# Redesigning a minibinder against RadC

The target was the DNA repair protein RadC from Verrucomicrobiales, possibly just one domain of it.

Target sequence: MSELAFEYKLTNVQEVGAAPPITAPEEAVEYWRKVIEERCWFQPNREHVVAVHLNVRSMATGHHLVGIGTLSECTAHPRDIFGPALCAPAHTIVLMHNHPSGDPAPSRADHELTKLVRNGGDFLRVELVDHVIVGAGENYFSFREAGLI

Starting binder: RRYFLNRQINVDGTYYELLGAYDEDDNFYLILYDKEEDKYYRVKIEFNDDGSMDAEKDEVDEDYEIVREVKRLRLQ

Folding the sequences together gives this model.
Amino acid sequence: MSELAFEYKLTNVQEVGAAPPITAPEEAVEYWRKVIEERCWFQPNREHVVAVHLNVRSMATGHHLVGIGTLSECTAHPRDIFGPALCAPAHTIVLMHNHPSGDPAPSRADHELTKLVRNGGDFLRVELVDHVIVGAGENYFSFREAGLI
Amino acid sequence: RRYFLNRQINVDGTYYELLGAYDEDDNFYLILYDKEEDKYYRVKIEFNDDGSMDAEKDEVDEDYEIVREVKRLRLQ
Repeated sequence: MSELAFEYKLTNVQEVGAAPPITAPEEAVEYWRKVIEERCWFQPNREHVVAVHLNVRSMATGHHLVGIGTLSECTAHPRDIFGPALCAPAHTIVLMHNHPSGDPAPSRADHELTKLVRNGGDFLRVELVDHVIVGAGENYFSFREAGLI
Repeated sequence: RRYFLNRQINVDGTYYELLGAYDEDDNFYLILYDKEEDKYYRVKIEFNDDGSMDAEKDEVDEDYEIVREVKRLRLQ
């Protein structure tokens, strides 16, 4: 069996069994806290970009790590989001990242990435449902809640 | 990075089986199969800086390296 497809799933894509629903940004934040922060690659003081894979019922079936580091360093390219999402497969995605500062306010780069991923999702038929930025505690910013997607 | 899975996708109103996706030389490619025509396609996807996307679909031979690799994996 070729290791190419399995290598990607082993390093980037995490499947979950009893998939929790993500129908609101608070549920995405809960998934971040309970699932993503428990991954061996998670480093609390670094920025991580993760795409969460949803099925047709908006249940989180898994996720993949898109990149670690600032978005201004182009660690989150649309191809790195959609390649794994198409192959997982995901019906839709929630894009997530944290701001280690604790302040979830979006940067210009966050806005630009959101636009690119929304357009890519529409084209590839893997809709971007929301982009949720995780801050300190229960703080978050949701692009959908803000009316920006 | 290369991905080899079975998924249906719609491209320009036609449904294809997505056999794989991969990066090569800073380009993003999909490998599609049209079951009705028994034809394979490679689609180059470009994510432009202005947020637009371009797709260039080219027919490829079933002996094409990536197609052959995908077929081998699916027979295992």

Every structure and outcome here was computed rather than measured, with each effect judged by comparing predicted interfaces.

1. The N48A/R72K candidate was predicted to bind on par with the starting design, which remained the current lead. Binder N48, in the fourth strand, only grazed target L116, as did alanine. Position 72, in the binder's helix, had no lasting contact as either arginine or lysine. The binder shifted and its D23 met target Y8, with no evident benefit.

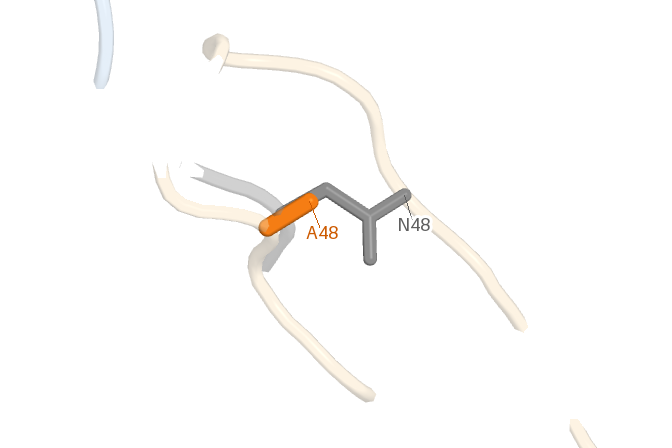
N48A, with no target residue near enough to draw; in the close-ups, old side chains are gray, new ones orange and target residues blue. Dashes in these pictures mark polar contacts in a single prediction; a bond that most other predictions lack is treated as absent in the text.

2. F4Y/R72Q left predicted binding essentially unchanged. F4, in the binder's opening loop, had no steady partner, whereas tyrosine lay against target P89 in a shifted pose. Aromatic rings often sit well on proline, but this contact brought no net gain. Position 72 again stayed clear of the target.

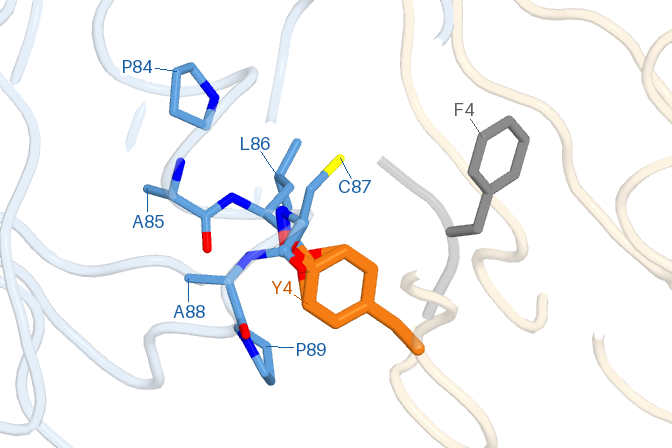
F4Y with target P84 through P89, the old binder overlaid on the new pose.

3. R2Y/F28A made the binder far worse in the prediction. Loop residue R2 had no regular contact, but F28, in the binder's third strand, had rested on target R79 and G83. A glycine in a helix leaves a shallow hollow that a ring can cover and alanine can hardly reach. Losing that ring was the likelier cause, although both substitutions came together and the candidate could not be placed reliably.

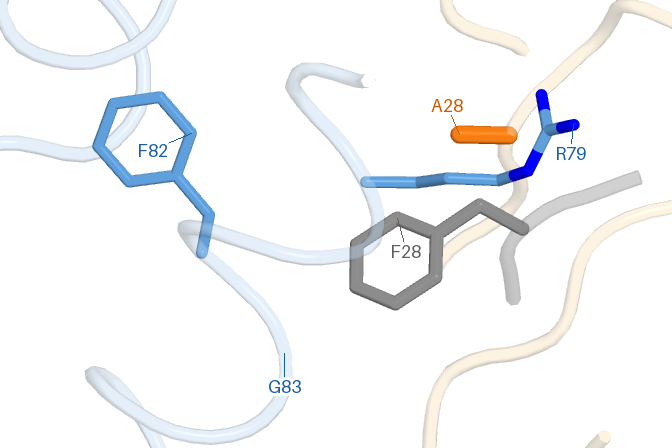
F28A with target R79, F82 and G83.

4. The F4Y/R7V candidate seemed, by computation, to bind far less strongly than the current lead, and its position on the target was uncertain. R7, in the binder's opening loop, had lain against target L86 while hydrogen bonding to the backbone of target A90. Valine has neither the reach nor a side-chain donor for that job. Since F4Y had been tolerated in candidate 2, suspicion fell mainly on R7V.

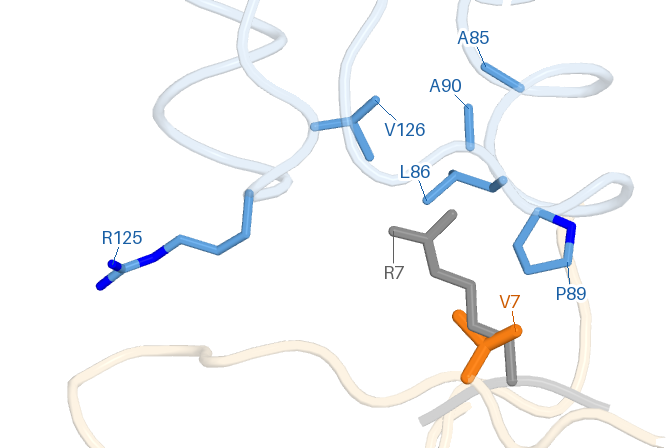
R7V with target A85, L86, P89, A90, R125 and V126.

5. Introduced into this binder, R1D/F47L was a setback for predicted binding. R1, at the binder's tip, had no steady contact, while F47, in its fourth strand, had covered target P78, R79 and F82. Leucine is hydrophobic too, but may have lacked the broad, flat face to span them. With no dependable pose, and a charge reversal at position 1 alongside, this remained an inference.

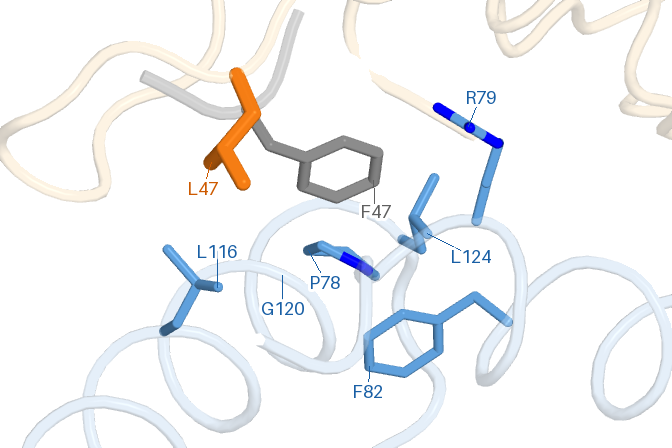
F47L with target P78, R79, F82, L116, G120 and L124.

6. The R7M/A55Y candidate was expected to show weaker binding than the current lead, and it too had no trustworthy pose. Methionine kept much of the length of binder R7 but could not donate its hydrogen bond to target A90, a shortcoming shared with valine. A55, in the binder's fifth strand, had sat against target F123, where tyrosine may have been too bulky. Either substitution could have been responsible.

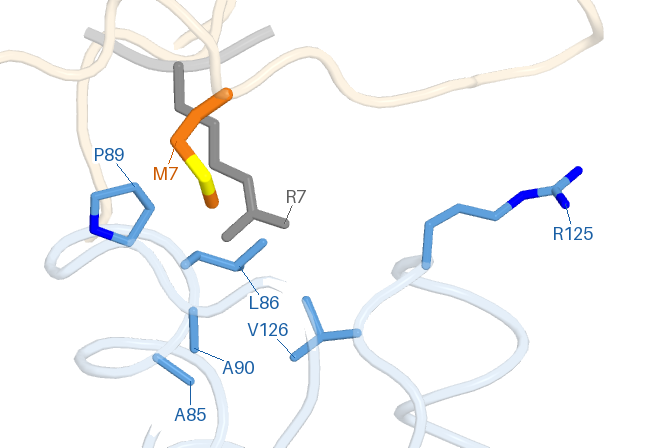
R7M with target A85, L86, P89, A90, R125 and V126, the variant overlaid on the earlier design's pose.

7. R1Q/L5H made no real difference to modelled binding. Binder position 1 remained without a partner. L5, in the opening loop, had only brushed target C87 and A88, and histidine held no steady contact, so little was given up. The pose moved, and binder D50 gained a backbone hydrogen bond with target K115.

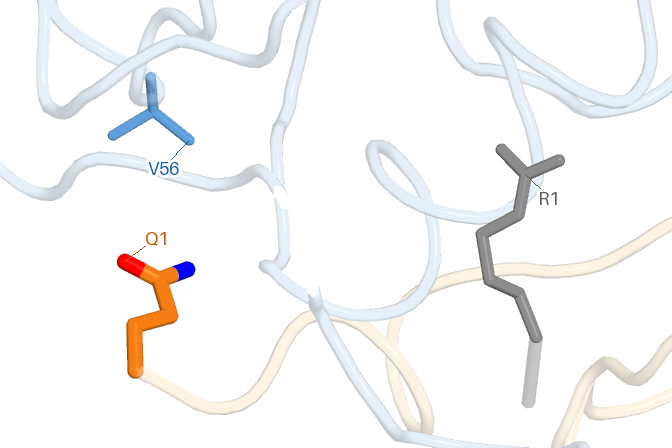
R1Q with target V56, the old binder overlaid on the new pose.

8. With R1N/F4I, the binder was predicted to hold the target no differently. Neither loop position had a persistent contact before or after, which probably explained the tolerance. The starting design was still the current lead.

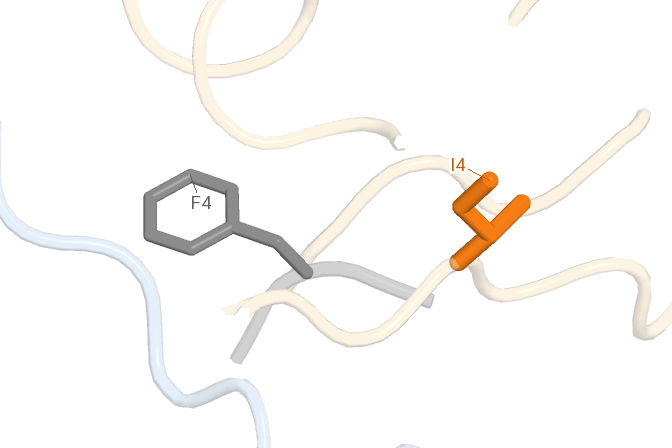
F4I, the old binder overlaid on the new pose, with no target residue close enough to show.

9. The A21V/E69I candidate appeared to bind more strongly in the model and became the current lead. A21, in the binder's second strand, had scarcely reached target C87, whereas valine packed against target L86. In the binder's helix, E69 had skimmed target S2 and L4, and isoleucine settled against target M1. Each substitution turned a marginal touch into hydrophobic packing, so either or both may have helped.

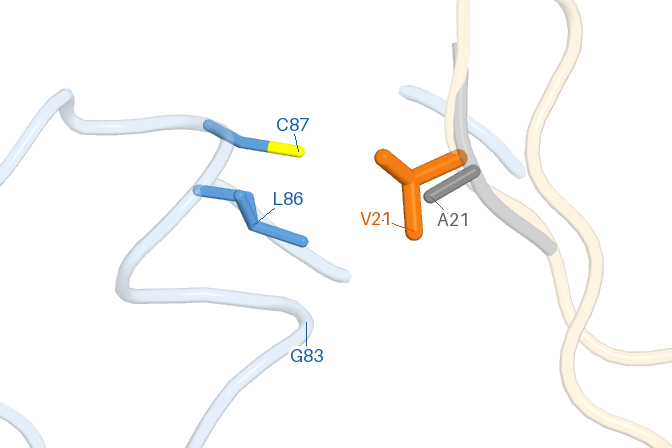
A21V with target G83, L86 and C87.

10. Introduced into the current lead, M53L/L73R improved predicted binding, and both were carried forward. M53, in the binder's fifth strand, had contacted target G120 and F123; leucine kept only F123. Binder helix residue L73 had by now been resting on target E3 and F6, and arginine retained F6 while forming a salt bridge with target E7, a fitting use of its long stem and charged tip. Binder L5 also gained target H91, and binder R7 gained target R125. The benefit could not be assigned to one substitution.

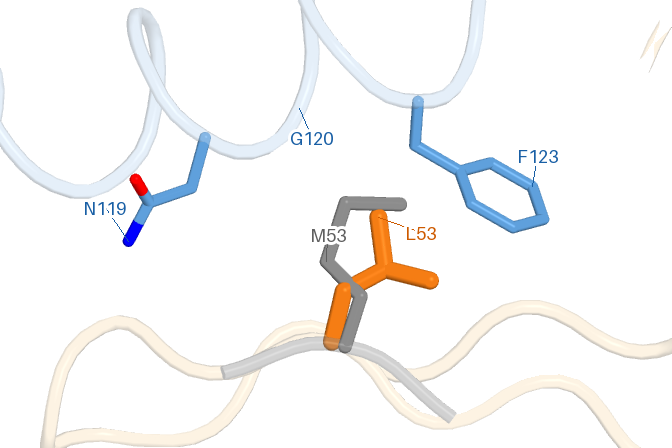
M53L with target N119, G120 and F123.

11. The I45L/A55G candidate was predicted to show weaker binding than the current lead. Binder I45 and A55, in the fourth and fifth strands, had both packed against target F123. Leucine moved to target L124, and glycine lost contact. Both are also poorer strand formers than the residues they replaced. In the shifted pose, binder N10 met target F123 and binder V21 met target C87, but the opening loop lost contacts with target C87, P89 and H91, apparently a poor trade.

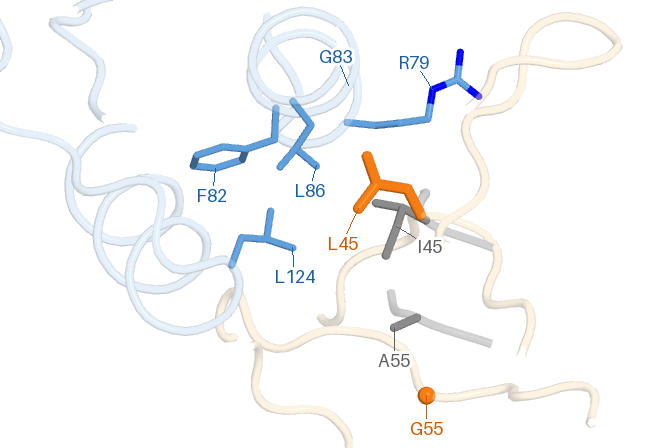
I45L and A55G with target R79, F82, G83, L86 and L124, the old binder overlaid on the new pose.

12. L30A/D50S weakened computed binding. L30, in the binder's third strand, had packed against target L124, which alanine did not reach. Binder loop residue D50 had made a backbone hydrogen bond with target K115, while serine merely grazed target N119. Binder F47 picked up target G120 and L124, but three other binder contacts disappeared: F28 with target F82, A55 with target F123, and the G51 backbone bond with target N119. The disturbance seemed to spread beyond the substituted sites.

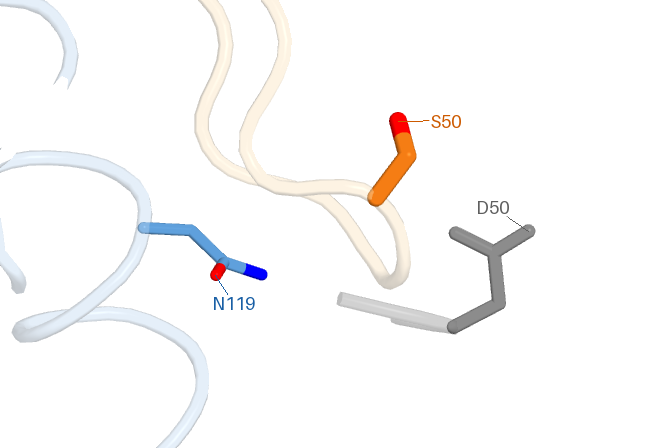
D50S with target N119, the old binder overlaid on the new pose.

13. D23E/I66A made the binder better in the prediction, giving a new current lead. D23, in the binder's second strand, had formed a salt bridge with target K9. Glutamate, one carbon longer, paired with target R79, though it still lay near the like charge of target D80. Binder helix residue I66 had no stable contact, yet alanine packed against target M1, as now did binder Y22 and E65. The new pairing, a closer approach of the helix, or both could have accounted for the gain.

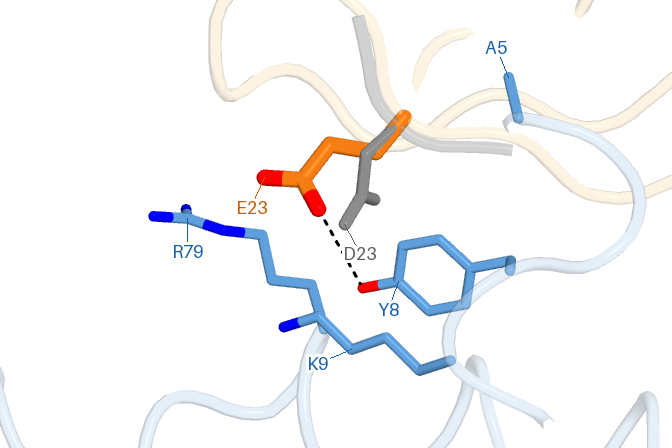
D23E with target A5, Y8, K9 and R79.

14. The E24K/F28L candidate was modelled as binding far less strongly than the current lead. Binder E24, in the second strand, had just touched target M1, and lysine did not stay in contact. Binder F28 had covered target R79, F82 and G83, all of which leucine only skimmed. Binder D26 gained packing on target R79, but Q8 lost a backbone bond with target R125 and Y22 lost target M1. Together with candidate 3, this suggested that position 28 needed its ring, although neither candidate changed it alone.

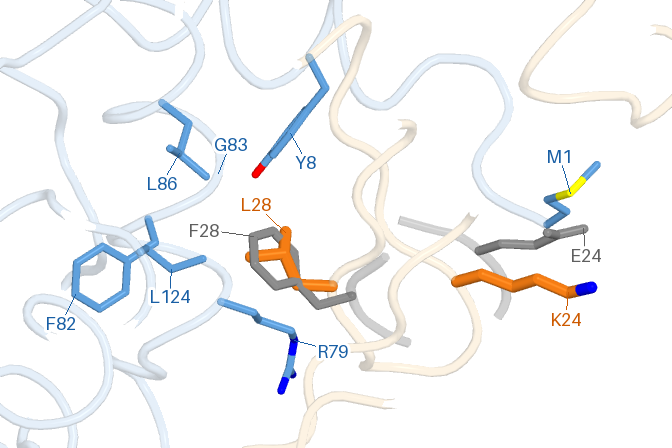
F28L and E24K with target M1, Y8, R79, F82, G83, L86 and L124.

15. Introduced into the current lead, V21F/E65S was a large setback for predicted binding. Binder V21 had contacted target L86, and phenylalanine spread over target G83, L86 and C87. However, the binder shifted, and its F28 lost target G83, its F4 lost target C87 and its Y22 lost target M1. Serine in place of binder helix residue E65 also let go of M1. The new ring plausibly crowded out F28, so touching more residues did not mean fitting better.

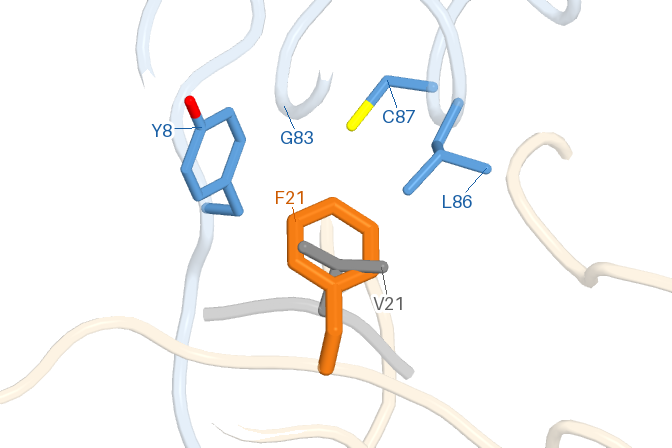
V21F with target Y8, G83, L86 and C87.

16. The E65A/R73Y candidate was expected to bind about as well as the current lead and was not kept. Alanine at binder position 65 lost target M1. Tyrosine at 73 lay against target E7, giving up arginine's salt bridge and its contact with target F6. As the pose shifted, binder V21 gained target C87 and D26 formed a salt bridge with target R79, while F4 lost target L86 and C87 and Y22 lost target M1. The bridge to E7 thus looked dispensable.

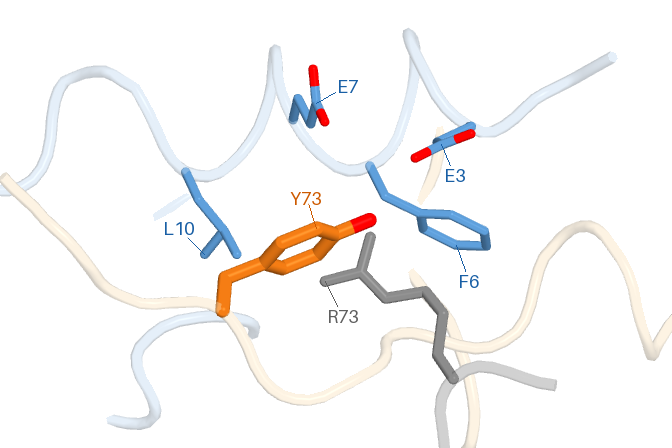
R73Y with target E3, F6, E7 and L10, the old binder overlaid on the new pose.

17. R2P/E65P strengthened predicted binding, and both were kept. Binder R2 had lightly touched target P89 and E65 had rested on target M1, but neither proline held a steady contact, so the contacts did not explain the gain. Proline restricts the backbone and might have steadied the loop or helix. Serine, alanine and proline at 65 all lost M1 with quite different outcomes, suggesting that this contact decided little.

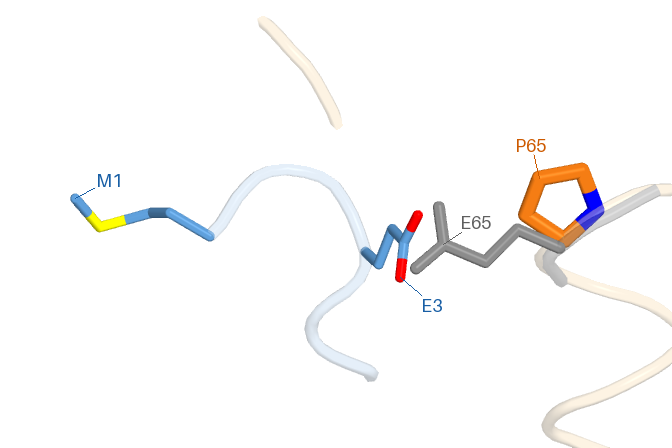
E65P with target M1 and E3.

Candidate 17 was the best overall, with a confidently modelled interface and far better predicted binding than the start. It carried R2P/A21V/D23E/M53L/E65P/I66A/E69I/L73R.

Final binder: RPYFLNRQINVDGTYYELLGVYEEDDNFYLILYDKEEDKYYRVKIEFNDDGSLDAEKDEVDEDYPAVRIVKRRRLQ

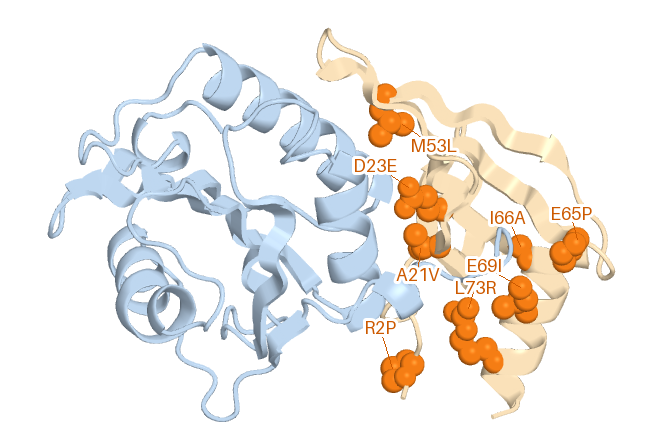
The whole final complex, with the target pale blue, the binder pale orange and side chains that differ from the start as orange spheres.

The predictions favored a binder that covered two helical patches of RadC with well-sized hydrophobic side chains. On the patch from target P78 to C87, they favored phenylalanine at binder positions 28 and 47 and a modest valine at 21, against target L86. On the patch around target F123 and L124, they favored the aliphatic set of binder I9, V11, L30, I45, L53 and A55.

Polar contacts framed this packing. The favored arginine at binder position 7 lay on target L86 and, in the final model, hydrogen bonded to the backbones of target A90, H91 and R125. Acidic binder E23 and D26 paired with target R79, with E23 also reaching target K9, while the backbones of binder Q8 and G51 bonded to target R125 and N119. Contacts between the binder's helix and the target's N-terminus were more changeable, ending with binder I69 on target E3, and binder positions 1, 48 and 72 tolerated substitution.

Bearing in mind that every substitution was tried in a pair, the predictions argued against replacing binder R7, shrinking F28, F47 or L30, putting a large ring at 21 or 55, or loosening the packing of I45 and A55 around target F123.